Client: My target is triosephosphate isomerase from Delftia acidovorans: MKKKLIVGNWKMNGGLAANAVLLKALKEGLPEGGNAGVAVAVPAVYLAQAQAELEGSAIGVAAQDVSQHESGAYTGELSAAMLRDFGVRYTLVGHSERRQYHGETDAVVALKAQAALAKGVTPIVCVGETLAEREAGQTEEVVKRQLAAVIHQVGQCINELVVAYEPVWAIGTGRTATPEQAQQVHAVLRAQLAAASQQADRIALLYGGSMNASNAAQLLAQADIDGGLVGGASLKAADFLTIIAAAQ

My starting minibinder is: SIEELENDPELVEKFLEFNKQLKKAKSLEELEKIKEEFKKAFKGMEESIFWKTFFKFFEIKYKYVKKNQ

This is the structural model for those sequences.
């Protein structure tokens, strides 16, 4: 049976007291015997807190970014080795907000994915078209180009990726793709992975546009939607637990 | 409305407490008792995310405890 993955992306949110409450509620609210993988991607300043609070639980810790470099004169960046020190299981690479606000290119995202893999951190490779690109009929071209850069860089390690589709026009807006629209793009990504891997069915394809408690079941019922990269709903324990339940 | 109930802080907290009880339960007897208490506490809210989520987690935990008897 194919295991689903739900990752809560906190983005730039949190505080030590609020984080402790949320993490405790998640740890205490997930029964044994569940089939879905669960992780939270927290701001780097909270990685140590998340590691300590989630110790002994099935909930993984993820980072929101990683440097393409191993060390050196890259003030403000964090290496994959540093992330490993805090038990980080996954890291986001190429999140739309980093592509948009920080100018991250396909080449940079590919190098970040390689750097994570080199230290045993699973990259969650984010791809997605803007509204303008979708309206121009370029969705498939854009997402295939973005993923291809990573596939070419990581080669034999392709089976160690997670991929997240984020229709950028849907992130944080309350707008989301219909389940059918999301599935169409997820199927394109699955086919692209299958051209490069005999194990493409094992590579998790996460939906990253406005998944919430009310739509999670419909999205997760799609053949190529293997989980979610959840934004605002991940900051509320009841909502996030509901999304996890839908992934079971 | 269901949406108003789903955002009620008191119901949210009660829902989270029931999930905590599910995780702590170690017997089928305990699970059946928790289920009956939940049904009373959330009567009339059978279409809510609280109800749907609780019973999904209940089924998972019930199978887990039954398998490990």
């Amino acid at each position: 049976m194919k295991k689903k993955l739900i990752v809560g992306n906190w983005k730039m949110n949190g505080g030590l007291a609020a984080n402790a409450v949320l993490l405790k509620a998640l740890k205490e609210g997930l029964p044994e015997g569940g089939n879905a993988g669960v992780a939270v991607a927290v701001p780097a300043v909270y990685l140590a807190q998340a590691q300590a609070e989630l110790e002994g639980s099935a909930i993984g810790v993820a980072a929101q970014d990683v440097s393409q470099h191993e060390s050196g004169a890259y003030t403000g960046e964090l290496s994959a080795a540093m992330l490993r020190d805090f038990g980080v299981r996954y890291t986001l690479v190429g999140h739309s907000e980093r592509r948009q606000y920080h100018g991250e290119t396909d080449a940079v995202v590919a190098l970040k994915a390689q750097a994570a893999l080199a230290k045993g951190v699973t990259p969650i490779v984010c791809v997605g078209e803007t509204l303008a690109e979708r309206e121009a009929g370029q969705t498939e071209e854009v997402v295939k180009r973005q993923l291809a850069a990573v596939i070419h860089q990581v080669g034999q390690c392709i089976n160690e990726l997670v991929v997240a589709y984020e229709p950028v026009w849907a992130i944080g807006t309350g707008r989301t793709a219909t389940p059918e629209q999301a599935q169409q793009v997820h199927a394109v990504l699955r086919a692209q992975l299958a051209a490069a891997s005999q194990q493409a069915d094992r590579i998790a394809l996460l939906y990253g546009g406005s998944m919430n408690a009310s739509n999670a079941a419909q999205l997760l019922a799609q053949a190529d939607i293997d989980g979610g990269l959840v934004g605002g709903a991940s900051l509320k324990a009841a909502d996030f637990l509901t999304i996890i339940a839908a992934a079971q | 409305s269901i949406e108003e109930l789903e955002n009620d802080p008191e119901l949210v907290e009660k829902f989270l407490e029931f999930n905590k009880q599910l995780k702590k339960a170690k017997s089928l007897e305990e699970l059946e008792k928790i289920k009956e208490e939940f049904k009373k506490a959330f009567k009339g809210m059978e279409e809510s995310i609280f109800w749907k989520t609780f019973f999904k987690f209940f089924e998972i935990k019930y199978k887990y405890v039954k398998k490990n008897q």

Where does it sit?

Consultant: Its second and fourth helices cover two target stretches: Lys27 to Gly34, a helix end and loop, and the mostly helical Ala237 to Gln248. All structures and outcomes here are computed, with nothing measured.

Client: My mutations are all in the binder. What about Ile49 to Ser, in the fourth helix, where isoleucine rests against target Ala213 and Thr242?

Consultant: Predicted affinity rises, and this design becomes the template, the basis for further mutations and comparisons. Serine only grazes Thr242, so a polar side chain may suit this spot better.

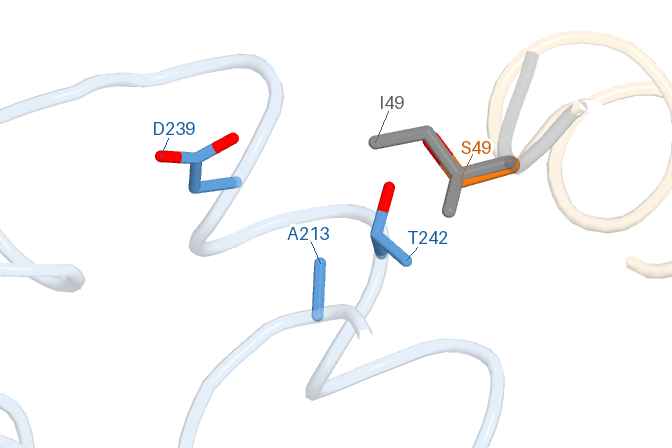
Ile49 to Ser, with the old side chain gray, the new one orange, and target Ala213, Asp239 and Thr242 blue. Throughout, dashed lines are the polar contacts of just the one model drawn; a bond that most other predictions lack is treated as absent in the text.

Client: And Tyr64 to Lys, farther along that helix? The ring lies against target Glu32 and Gly33.

Consultant: The predicted effect is negative. Lysine forms a salt bridge with Glu32 but leaves Gly33, and nearby packing thins. The ring's broad surface seems more useful than the charge pair.

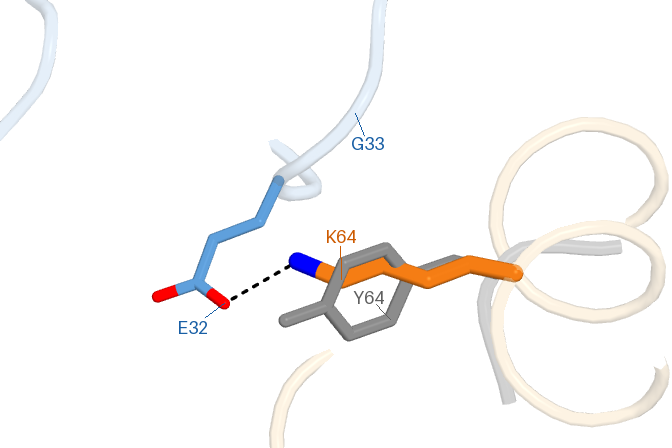
Tyr64 to Lys, beside target Glu32 and Gly33.

Client: What about Tyr64 to Thr with Leu16 to Met? That second-helix leucine touches target Ala237 and Ala238.

Consultant: Predicted affinity falls. Methionine adds target Ala25 and Leu241, but threonine hardly reaches the loop, and binder Lys61 loses its salt bridge to target Glu32. The loop losses may dominate, though neither mutation is isolated.

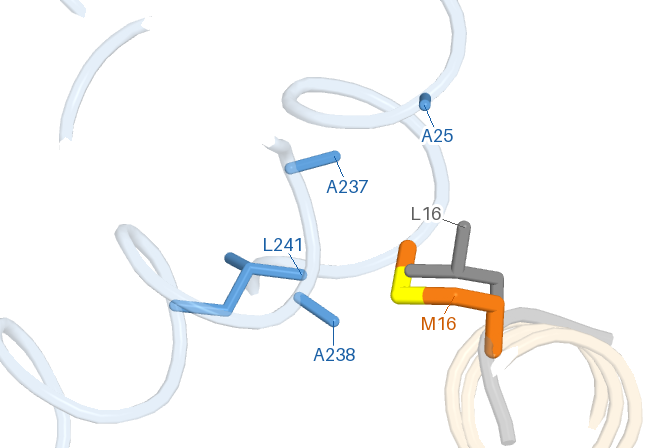
Leu16 to Met, with target Ala25, Ala237, Ala238 and Leu241.

Client: Ile2 to Val with Ser49 to Asn? Ile2, in the first helix, has no lasting target contact, while Ser49 grazes target Thr242.

Consultant: The pair is predicted to be tolerated, and the template stays. Asparagine settles against Thr242, while binder Lys20 loses its salt bridge to target Glu28.

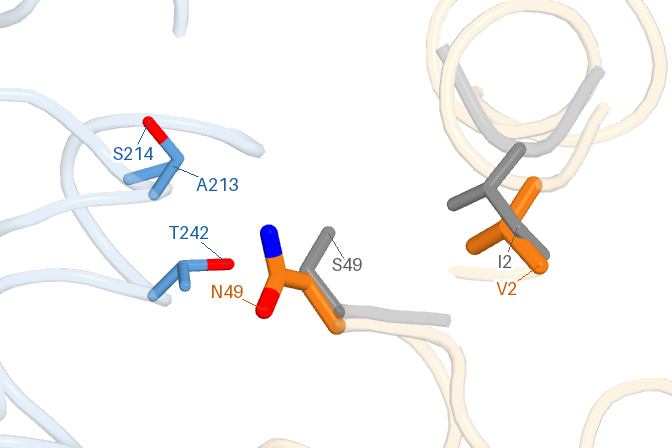
Ser49 to Asn and Ile2 to Val, with target Ala213, Ser214 and Thr242.

Client: How about Ile60 to His with Tyr64 to Gln? Ile60, a turn from Tyr64, touches target Pro31, Gly33, Gly34 and Gln248.

Consultant: Predicted affinity falls sharply, and the binder cannot be placed reliably. Two more polar side chains may cover the loop poorly, but I cannot divide the blame.

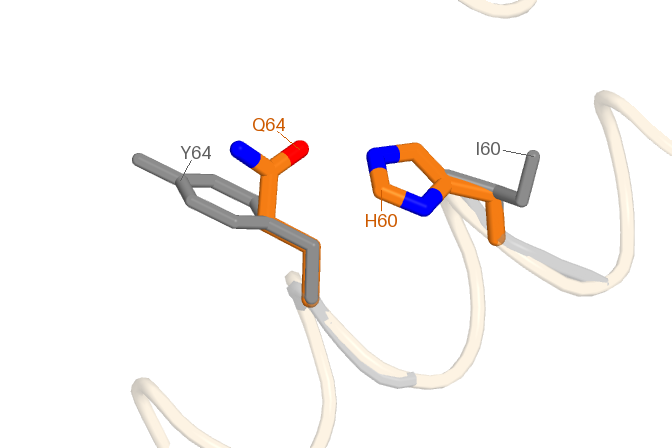
Ile60 to His and Tyr64 to Gln, with the old binder overlaid on the new pose.

Client: And Ile60 to Asn with Lys23 to Tyr? From the second helix, Lys23 touches target Glu28 and Glu32 and hydrogen-bonds to the target backbone at Leu30.

Consultant: That is predicted to be severely damaging, with no dependable binding arrangement. Losing the hydrogen bond, the nonpolar packing or both could be responsible.

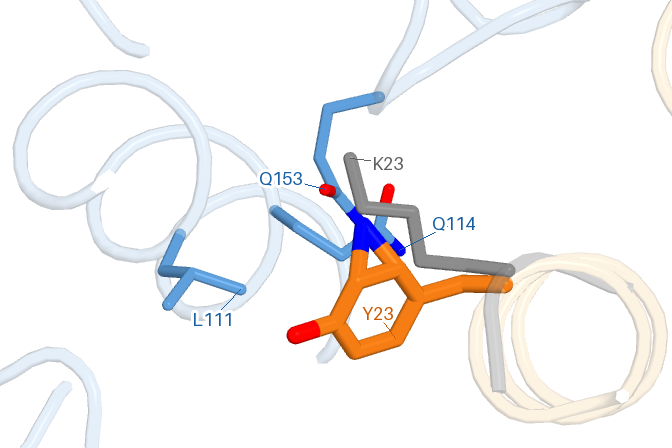
Lys23 to Tyr, old binder overlaid on the new pose, with target Leu111, Gln114 and Gln153.

Client: What of Lys56 to Val? This fourth-helix lysine leans on target Ala245 and Gln248.

Consultant: The predicted effect is neutral, so Lys56 stays. Valine keeps both partners, suggesting the charge is dispensable, although some second-helix contacts drop away.

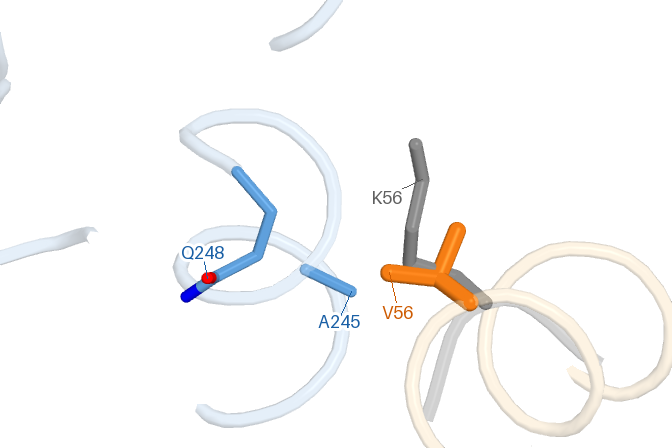
Lys56 to Val, beside target Ala245 and Gln248.

Client: Suppose Lys23 to Tyr comes with Val12 to Met, where valine just brushes target Ala238?

Consultant: The predicted effect is strongly negative. Methionine meets Ala238, but tyrosine keeps only target Glu28, losing the backbone hydrogen bond. Binder Asn19 and Lys20 also lose their contacts, so the second helix probably sits less well.

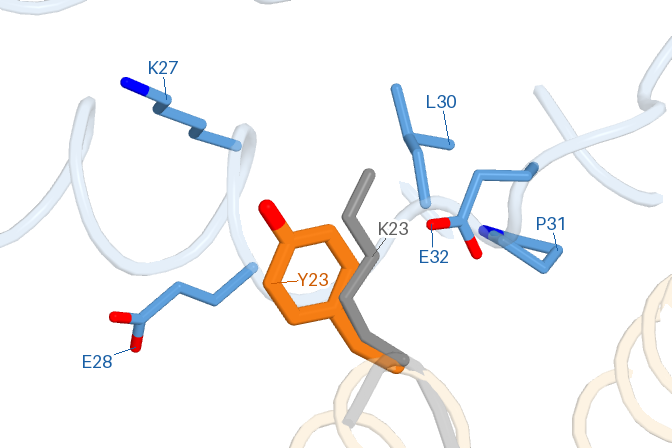
Lys23 to Tyr, with target Lys27, Glu28, Leu30, Pro31 and Glu32.

Client: What does Ile60 to Tyr do, where isoleucine spans the target loop and Gln248?

Consultant: Predicted affinity falls. Tyrosine keeps target Gly33, Gly34 and Gln248 but misses Pro31, while other binder residues gain contacts. The contacts alone don't explain the result; perhaps the ring is too bulky.

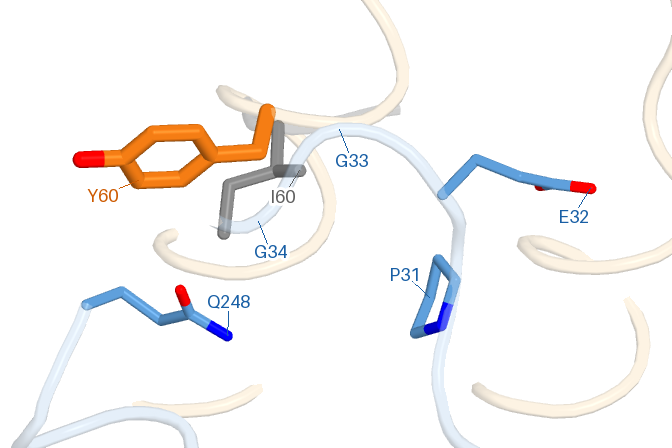
Ile60 to Tyr, with target Pro31 through Gly34 and Gln248.

Client: And Phe57 to Met? This fourth-helix ring touches target Leu30, Pro31, Leu241 and Ala245.

Consultant: It is predicted to be highly damaging, leaving the binder's position uncertain. Phenylalanine bridges both target stretches, and flexible methionine, though also hydrophobic, probably cannot fill that space as well.

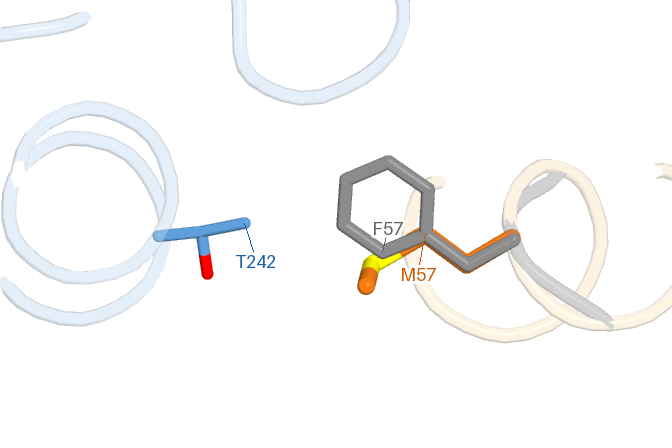
Phe57 to Met, old binder overlaid on the new pose, with target Thr242.

Client: What about Leu16 to Glu with Asn19 to Arg? Leu16 covers target Ala237 and Ala238, and Asn19, a turn along, meets target Gly29.

Consultant: Predicted affinity falls steeply, and no trustworthy pose emerges. These small, uncharged target residues probably offer little compensation for burying a charge, though either mutation could be responsible.

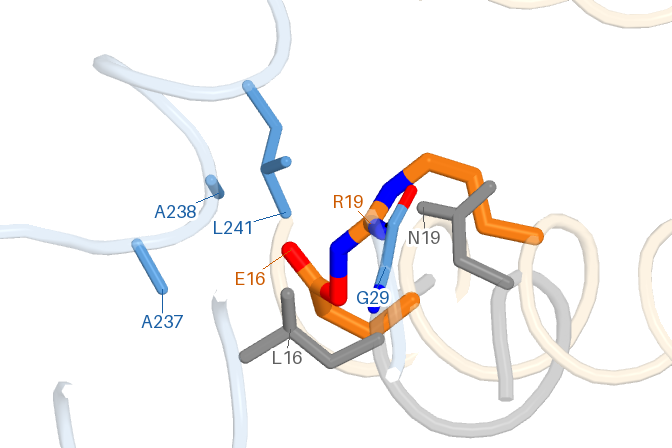
Leu16 to Glu and Asn19 to Arg, with target Gly29, Ala237, Ala238 and Leu241.

Client: And Ser49 to Asn alone, given serine's faint contact with target Thr242?

Consultant: Predicted affinity holds level, so serine stays. Asparagine touches target Ala213 and Thr242 just as isoleucine did, which suggests serine's advantage comes from polarity more than from shedding those contacts.

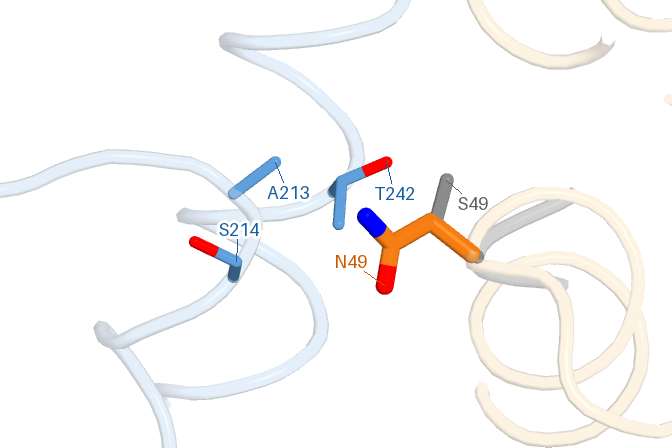
Ser49 to Asn, beside target Ala213, Ser214 and Thr242.

Client: How about Val12 to Ile with Phe55 to Met? Val12 brushes target Ala238, and Phe55, in the fourth helix, has no consistent target partner.

Consultant: The predicted effect is slightly positive, and both enter the template. Their target contacts are essentially unchanged, leaving the small gain unexplained.

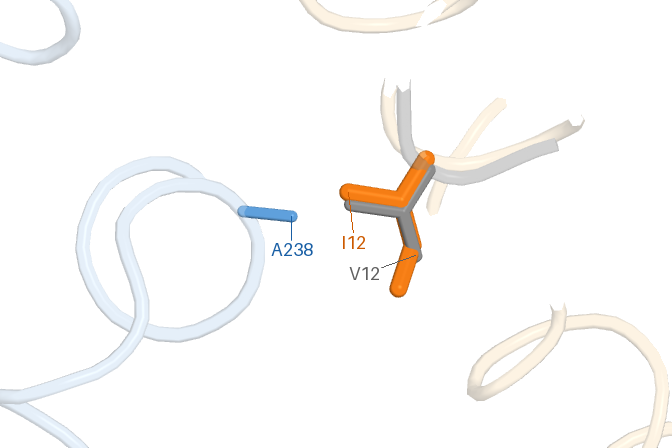
Val12 to Ile, beside target Ala238.

Client: What if Lys56 to His accompanies Phe57 to Met? Both old residues touch target Ala245, with the ring also reaching the loop.

Consultant: The pair is predicted to be severely damaging, and the binder finds no reliable placement. Losing the phenylalanine already does that alone, so this says little about histidine.

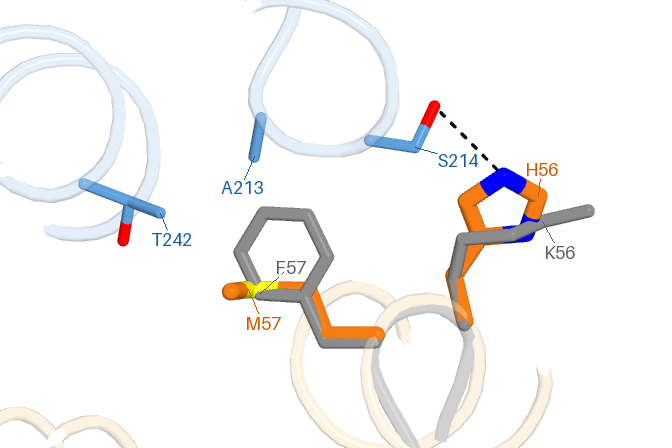
Phe57 to Met and Lys56 to His, old binder overlaid on the new pose, with target Ala213, Ser214 and Thr242.

Client: Ile60 to Val with Lys66 to Glu? Ile60 now touches target Pro31, Gly33 and Gln248; Lys66, near the binder's end, has no regular target contact.

Consultant: They are predicted to be tolerated, and the template is unchanged. Valine gives up Pro31 but holds the other two, so a smaller branched side chain apparently suffices.

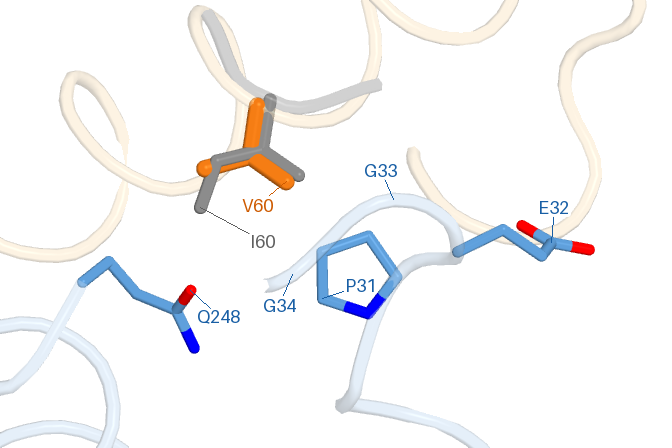
Ile60 to Val, with target Pro31 through Gly34 and Gln248.

Client: And Ile60 to Val with Asn19 to Leu, where asparagine touches only target Gly29?

Consultant: This is predicted to be advantageous, and both join the template. Leucine keeps Gly29 and reaches target Leu241, valine holds target Gly33 and Gln248, and binder Phe57 adds target Ile244. Leucine plausibly extends the hydrophobic center of the interface.

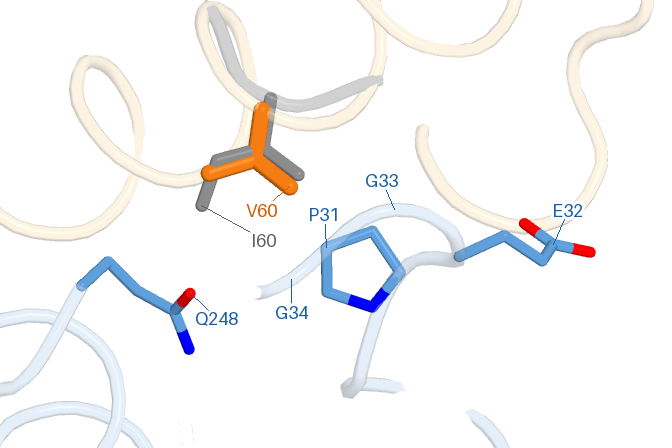
Ile60 to Val, beside target Pro31 through Gly34 and Gln248.

Client: What about Lys23 to Tyr alone? Here lysine touches target Glu28 and hydrogen-bonds to target Leu30's backbone.

Consultant: Predicted affinity falls drastically, with no credible pose, so this mutation is enough by itself. A slender, positive lysine probably suits the helix end and nearby glutamates much better than a rigid ring.

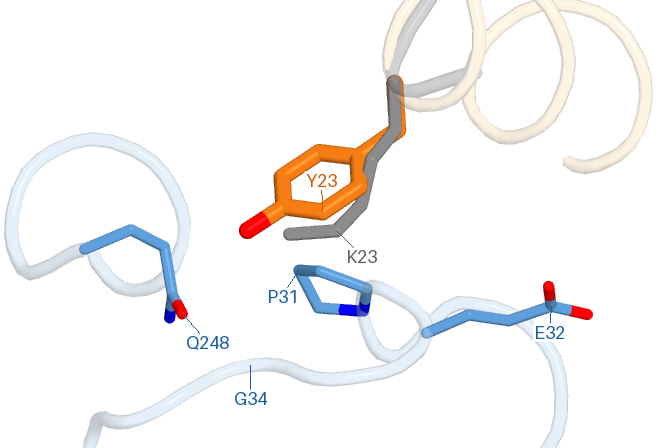
Lys23 to Tyr, old binder overlaid on the new pose, with target Pro31, Glu32, Gly34 and Gln248.

Client: Asn7 to Lys with Lys39 to Glu? They sit in the first and third helices, without lasting target contacts.

Consultant: The predicted effect is neutral, and neither is kept. The replacements also stay off the target, which probably explains it.

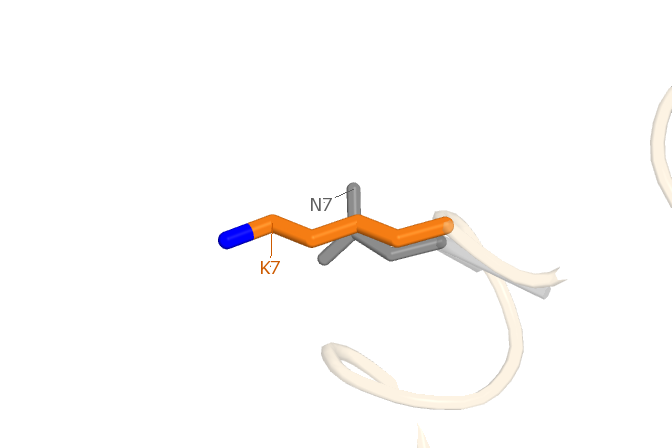
Asn7 to Lys, with no target residue close enough to draw.

Client: What about reverting Val60 to Ile, where valine touches target Gly33 and Gln248?

Consultant: Predicted affinity is about the same, so valine stays. Isoleucine adds target Gly34, while binder Phe57 loses target Leu30 and Ile244. Since either residue serves, the earlier paired gain points to Asn19 to Leu.

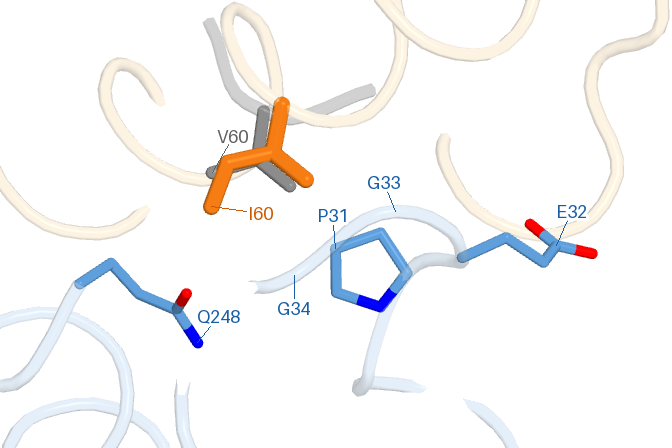
Val60 to Ile, with target Pro31 through Gly34 and Gln248.

Client: Which design is best overall?

Consultant: The current template, with predicted binding far better than the start's. It carries Val12 to Ile, Asn19 to Leu, Ile49 to Ser, Phe55 to Met and Ile60 to Val: SIEELENDPELIEKFLEFLKQLKKAKSLEELEKIKEEFKKAFKGMEESSFWKTFMKFFEVKYKYVKKNQ

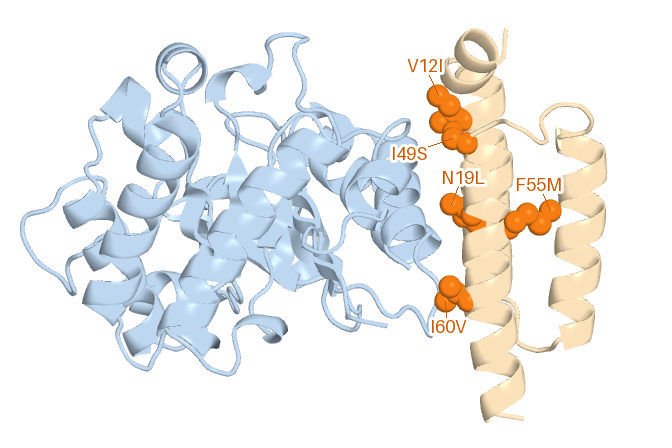
The final complex, with the target pale blue, the binder pale orange and side chains that differ from the start as orange spheres.

Client: So what does this target want from a binder?

Consultant: The predictions favor a hydrophobic center, with binder Phe57 bridging both target stretches, Leu19 reaching target Leu241, and Leu16 covering target Ala237 and Ala238. Along the target loop, they favor binder Lys23 for its backbone hydrogen bond, valine or isoleucine at 60, and tyrosine at 64. Position 49 suits a small polar residue, while 56 accepts lysine or valine. Binder Phe15, Lys20, Thr53 and Lys61 also meet target Ala238, Glu28, Thr242 and Glu32, respectively, though their importance is untested.

The clearest things to avoid are tyrosine at 23 or 60 and methionine at 57. Replacing the ring at 64 also looks unfavorable, as do charges at 16 and 19 and polar residues at 60, although those last two warnings rest on paired mutations.